# Side-chain requirements of a minibinder for an HTH domain-containing protein

The target was a DNA binding HTH domain-containing protein from Alphaproteobacteria: MEHWKEKLKKVRENKPPSPATLSQLVEAYLESNKEHLLCLNGLYELIVQGTERPLIELVLKKTRYNQSKAAVILGLNRNTLKKKMIALNLSKVRKKSD

The starting design was a minibinder of 68 residues: SPLTYEEAKEIIKEATEEAKKEAKKEIKEVIKKEGKKGKKKIKKILKKVMEASGKAFEAVVANILENQ

The site on the target comprised a loop from P17 to T21, a helical stretch from L22 to N33, a region around H36 and L40, and a helical surface from E45 to L58. The binder met it with an N-terminal loop and two helices. All structures and binding changes described here were computed predictions, and none was measured. Each variant was made from the current lead, the best design up to that point, and compared with it.

## The second helix and its partners

The first variant combined V60L and V61N. Binder V60 had rested on target L25, and binder V61 on target L22, L25 and P54. When assessed, the variant was predicted to underperform the current lead. It could not be placed reliably on the target. Asparagine may have been too polar for this nonpolar patch, or leucine too bulky, but the two effects were not separated.

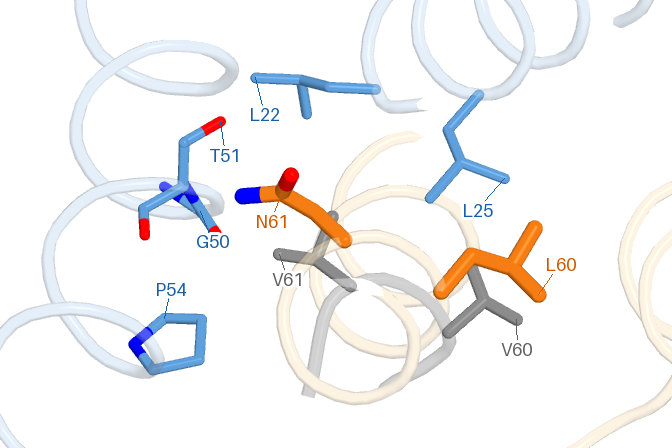
V60L and V61N laid onto the earlier design's pose near target L22, L25 and P54, with old side chains gray, new ones orange and target residues blue. Here and below, any dashes link polar atoms that lie close in one sampled model; only those that persist from model to model count as bonds in the text.

S53K replaced a binder serine that lay against target Y29 and hydrogen bonded to target N33. Predicted affinity after the edit stood below that of the current lead. The binding geometry was uncertain, but a long, charged lysine would plausibly struggle to reproduce the close hydrogen bond of a small hydroxyl group.

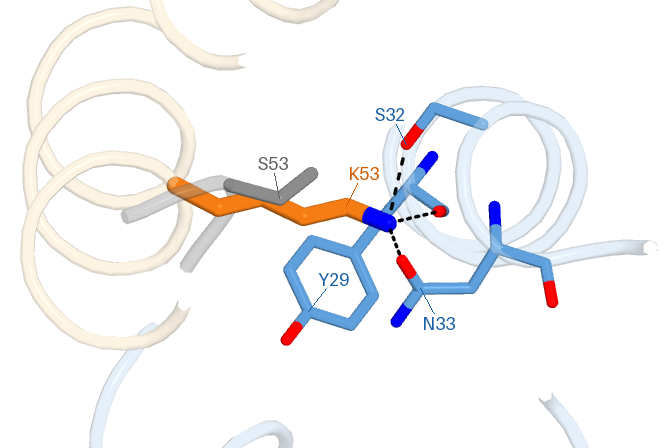
S53K beside target Y29, S32 and N33.

V49S altered a binder valine that only grazed target N33 and H36. With serine present, the binder's modelled hold on the target stayed about the same, and the edit was not kept. S49 made no consistent contact, and packing was lost between binder M50 and target L46 and between binder S53 and target Y29. These losses apparently cost little.

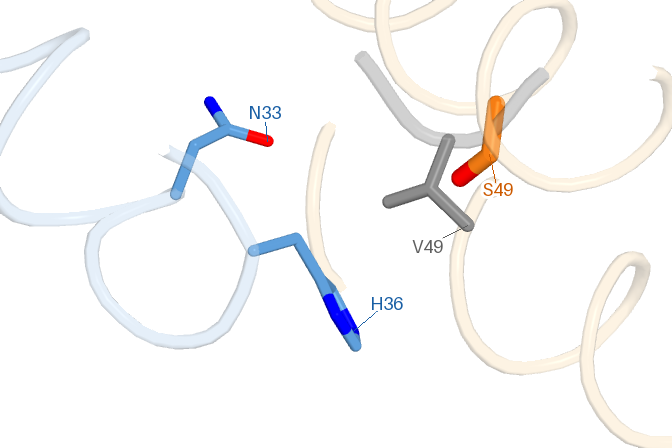
V49S beside target N33 and H36.

T16V and E58R changed both helices together. Binder T16 had touched target S32, while binder E58 lay against target G50, R53 and P54 and formed a salt bridge with R53. The predicted effect was weaker binding. No dependable pose emerged. Replacing an attractive charge pair with two facing arginines offered a reasonable explanation, although loss of the threonine hydroxyl could also have contributed.

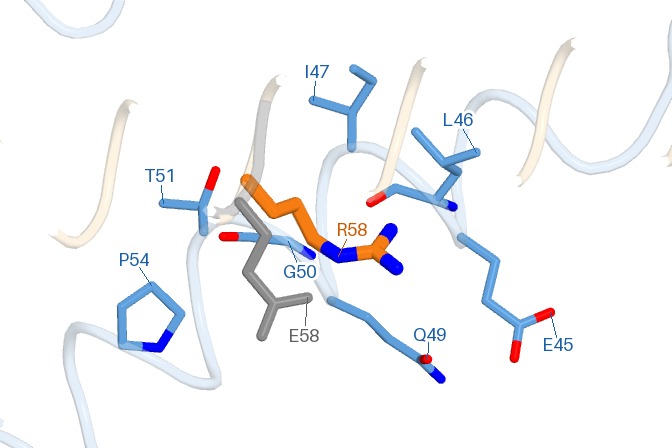
E58R laid onto the earlier design's pose near target Q49, G50 and P54.

## The N-terminal loop and first helix

P2E and L3A lay in the binder's loop, where P2 rested on target P19 and L3 shared a backbone hydrogen bond with target A20. The pair appeared detrimental to predicted binding, and the binder's position became uncertain. Alanine can form the same backbone bond, so the cost may have come from losing proline's rigidity and packing or leucine's bulk.

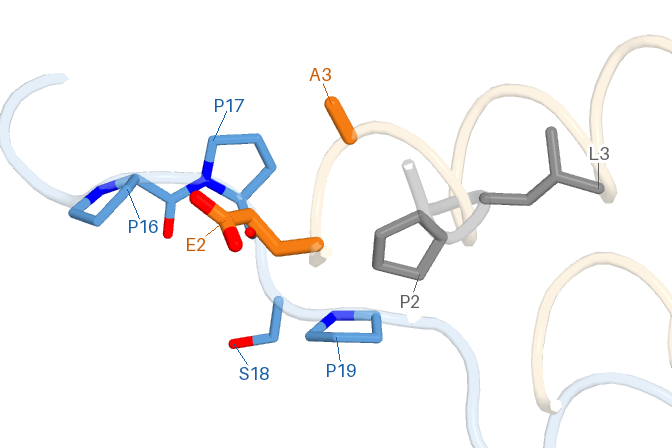
P2E and L3A laid onto the earlier design's pose near target P17, S18 and P19.

L3E revisited the binder residue bonded to target A20, together with A8N at a first-helix alanine in light contact with target A20 and L25. This variant was predicted to perform worse than the current lead. Its contacts could not be assigned with confidence. Both edits put polar groups in place of nonpolar ones, which may have unsettled the junction of loop and helix.

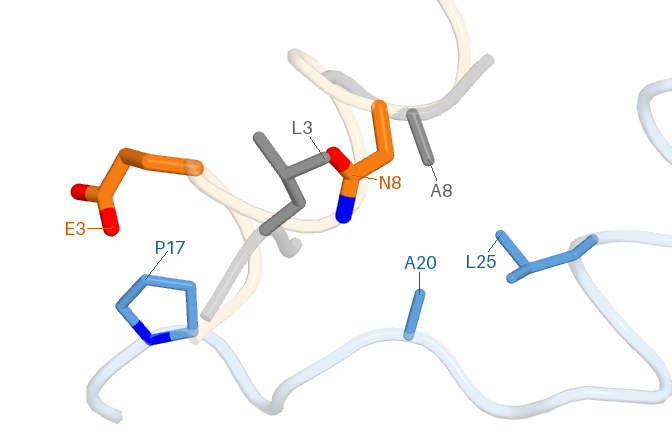
L3E and A8N laid onto the earlier design's pose near target P17, A20 and L25.

K13D reversed the charge of a first-helix lysine that scarcely reached target S32. Computed affinity after the edit stood above that of the current lead, and K13D was carried forward. Binder D13 hydrogen bonded to target S32, and binder T16 gained a hydrogen bond to the same serine. The short carboxylate probably suited this nearby partner better than a long, flexible lysine did.

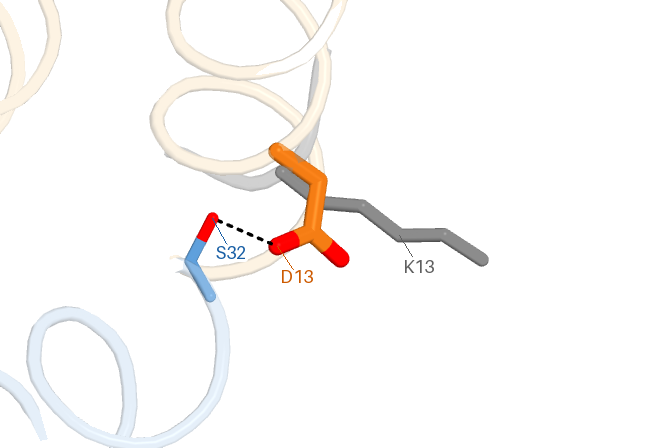
K13D beside target S32.

## The nonpolar face of the second helix

F57V was paired with A62T. Binder F57 had nestled among target L25, V26, Y29, I47 and G50, whereas binder A62 only brushed target P54. With both edits present, the binder's hold was predicted to loosen greatly. No reliable complex was obtained. Valine could hardly fill the space of a ring spanning two helical stretches of the target, making F57V the likelier cause, though it was not tested alone.

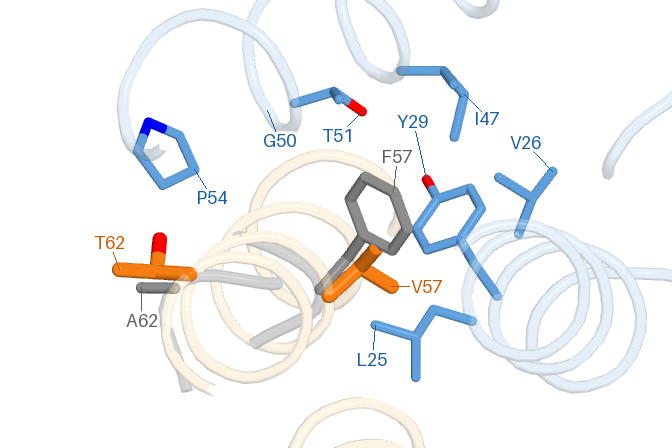
F57V and A62T laid onto the earlier design's pose near target L25, Y29, I47 and P54.

G54Q added a side chain where the binder's glycine had made marginal contact with target Y29 and L46. The expected effect was much weaker binding. The variant had no well-defined pose, so its contacts did not explain the loss.

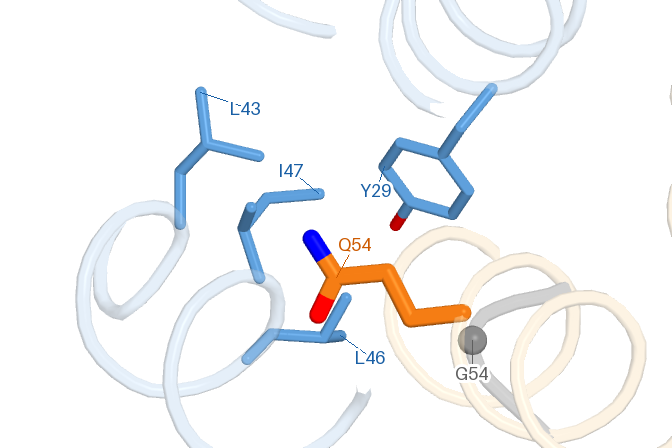
G54Q laid onto the earlier design's pose near target Y29, L46 and I47.

M50W and L65V enlarged one nonpolar residue and shortened another. Binder M50 had contacted target L40 and L46 and made a backbone hydrogen bond to target Y29, while binder L65 lay on target P54 and L55. In the prediction, the pair appeared highly detrimental to binding. Placement was unreliable. Crowding by tryptophan and the shorter reach of valine were both possible causes.

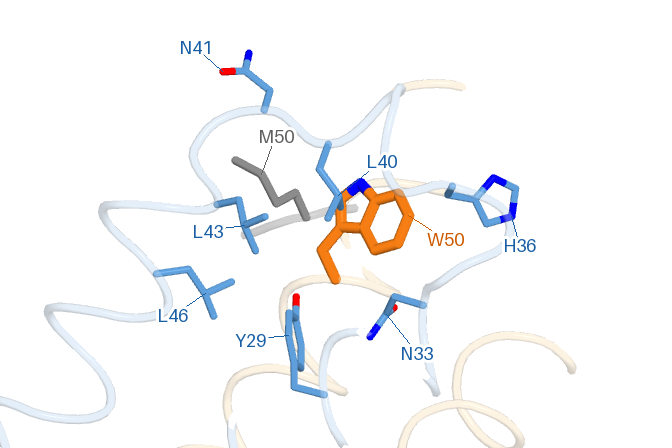
M50W among target Y29, N33, L40 and L46.

L65R changed only the binder leucine on target P54 and L55. On assessment, the variant was predicted to fall far short of the current lead. Although no trustworthy geometry resulted, the loss suggested that these nonpolar side chains were poor partners for a charged guanidinium group.

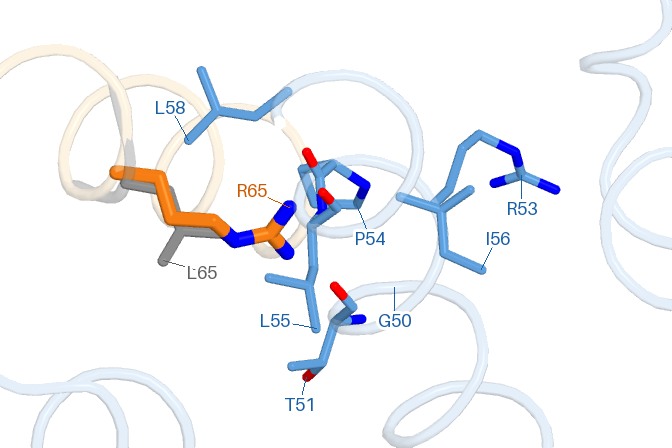
L65R laid onto the earlier design's pose near target R53, P54, L55 and L58.

## The rim of the interface

K20A and E51Q each removed a charge. Binder K20 had formed a salt bridge with target E35, and binder E51 had skimmed target L46. Modelled affinity stood below that of the current lead. Binder A20 had no stable contact, Q51 remained marginal, and binder T4 lost its packing against target P17. The missing salt bridge may have mattered in this setting, but its share was not isolated.

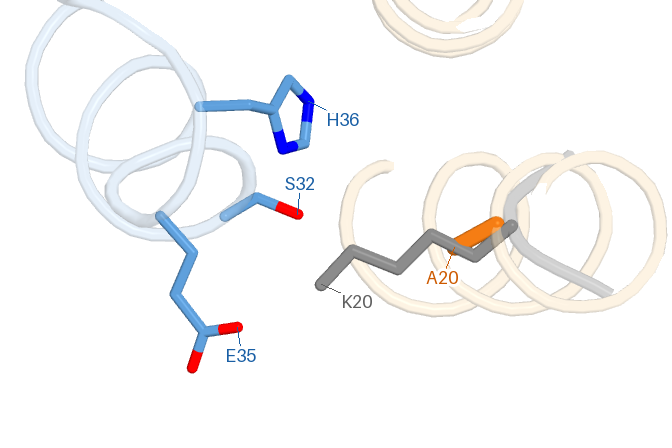
K20A near target S32, E35 and H36.

K43I and L46V altered peripheral residues of the binder, with K43 just touching target C39 and L40, and binder L46 just touching target H36 and L40. With these edits present, the hold on the target was expected to loosen. Binder V46 packed against target H36, while I43 found no lasting partner. These small contact changes did not clearly account for the result.

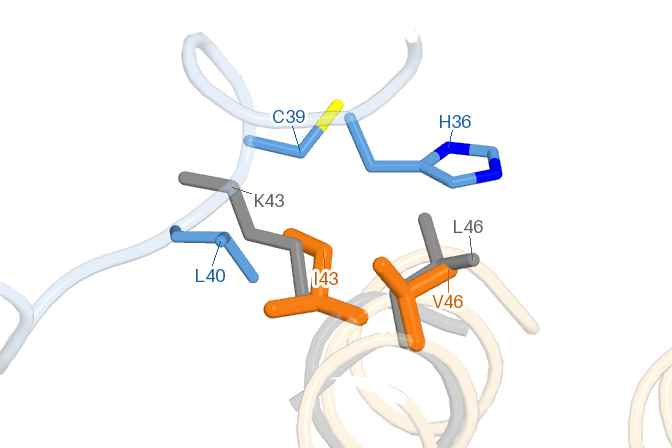
Binder edits K43I and L46V near target H36, C39 and L40.

## The C-terminal half of the second helix

V61G removed the binder side chain seated against target L22, L25 and P54. The predicted effect was far weaker binding, and the pose was left unresolved. Glycine probably left a gap and made the helix less stable. Together with the earlier variant containing V61N, this pointed to a need for nonpolar bulk here.

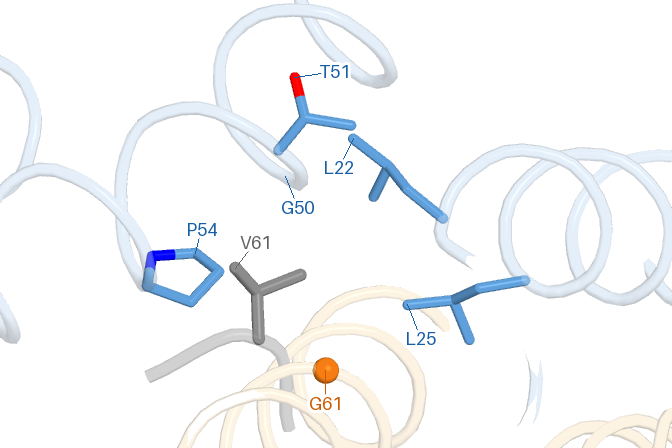
V61G near target L22, L25 and P54.

L65D introduced an acid at the binder leucine that covered target P54 and L55. The edit appeared severely detrimental to modelled binding. No convincing arrangement of the two chains was found. Since arginine and aspartate both fared badly, loss of leucine's nonpolar packing was a better explanation than the sign of the charge.

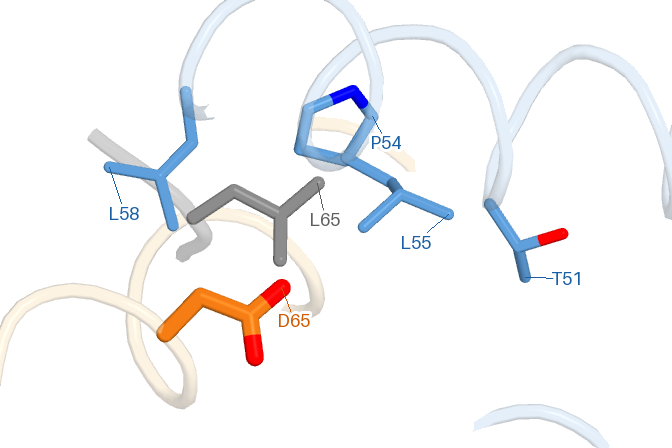
L65D near target P54, L55 and L58.

The next variant combined G54Q with I64Y. Binder G54 had lightly touched target Y29 and L46, and binder I64 had rested on target A20. The variant was predicted to outperform the current lead, and both edits were carried forward. Binder Q54 packed against target L46 and hydrogen bonded to its backbone, while binder Y64 lay across target T21, L22 and L25. Binder T16, E58 and V61 lost packing against target S32, P54 and L25, respectively.

Only I64Y distinguished this variant from G54Q alone, so the tyrosine accounted for the reversal in that background. Its broad ring may have settled the helix in a position that accommodated glutamine. Whether Q54 itself added anything remained open, because I64Y was never tried alone.

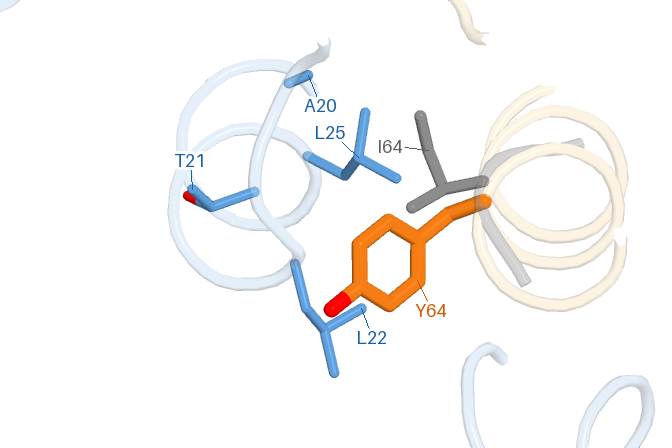
I64Y beside target A20, T21, L22 and L25.

Q54F then replaced the binder glutamine bonded to the backbone of target L46. Predicted affinity stood far below that of the current lead. Binder F54 contacted target Y29, L46 and G50, but the hydrogen bond was gone, binder F57 lost target I47, and binder E58 lost its salt bridge to target R53. The rigid ring seemed to have gained its packing at the expense of its neighbours.

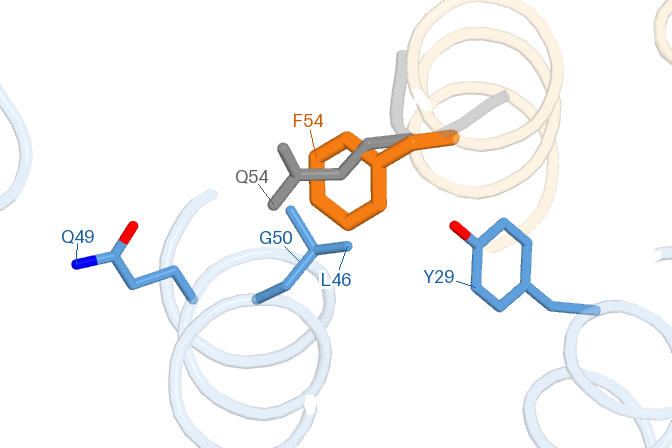
Q54F among target Y29, L46, Q49 and G50.

## The surface around target H36 and L40

K20D was combined with M50P. In the current lead, binder K20 formed a salt bridge with target E35, and binder M50 leaned on target L40. With both edits present, the binder's hold was predicted to tighten, and both were kept. Binder P50 packed against target N33 and L40 and made a backbone hydrogen bond to target Y29. Binder V49 gained packing on target H36, which D20 only grazed.

The salt bridge was therefore dispensable in this setting. Proline often disrupts a helix, but here its compact ring may have allowed a closer fit. Neither edit could be credited separately.

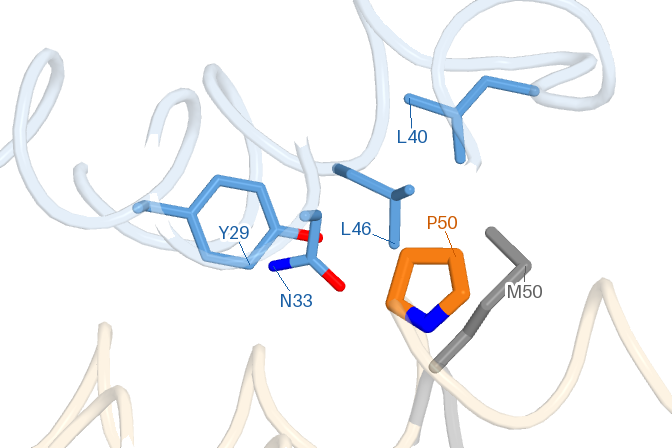
M50P among target Y29, N33, L40 and L46.

## The interface as a whole

The best design carried K13D, K20D, M50P, G54Q and I64Y, had a confidently modelled interface, and was predicted to bind far better than the starting design. Its sequence was: SPLTYEEAKEIIDEATEEADKEAKKEIKEVIKKEGKKGKKKIKKILKKVPEASQKAFEAVVANYLENQ

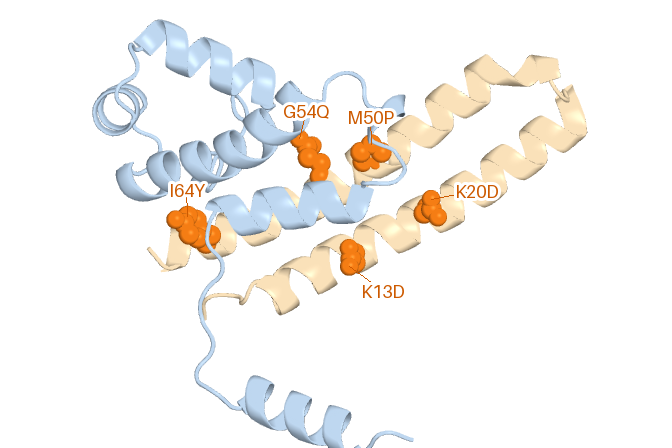
The whole final complex, with the target pale blue, the binder pale orange and side chains that differ from the start shown as orange spheres.

The predictions favored a largely nonpolar face on the binder's second helix. Aromatic F57 spanned target L25, V26, Y29, I47 and G50, and aromatic Y64 covered target T21, L22 and L25. Aliphatic V61 and L65 met the surface around target P54, and single edits gave the most direct evidence for their importance.

Around this face, the favored designs placed polar groups beside specific partners: binder D13 and T16 at target S32, a small S53 at target N33, and an acidic E58 at target R53. They also retained the binder's P2 and L3 against the target's loop. Other preferences came with conditions, since binder Q54 was favored only alongside Y64, and P50 was examined only with D20.

The predictions argued most directly against charge at binder position 65, glycine at 61, lysine at 53, and phenylalanine at 54, as well as glutamine at 54 without Y64. Paired edits suggested, with less certainty, avoiding a smaller residue at 57, a positive charge at 58, tryptophan at 50, and polar replacements at 2, 3 and 8.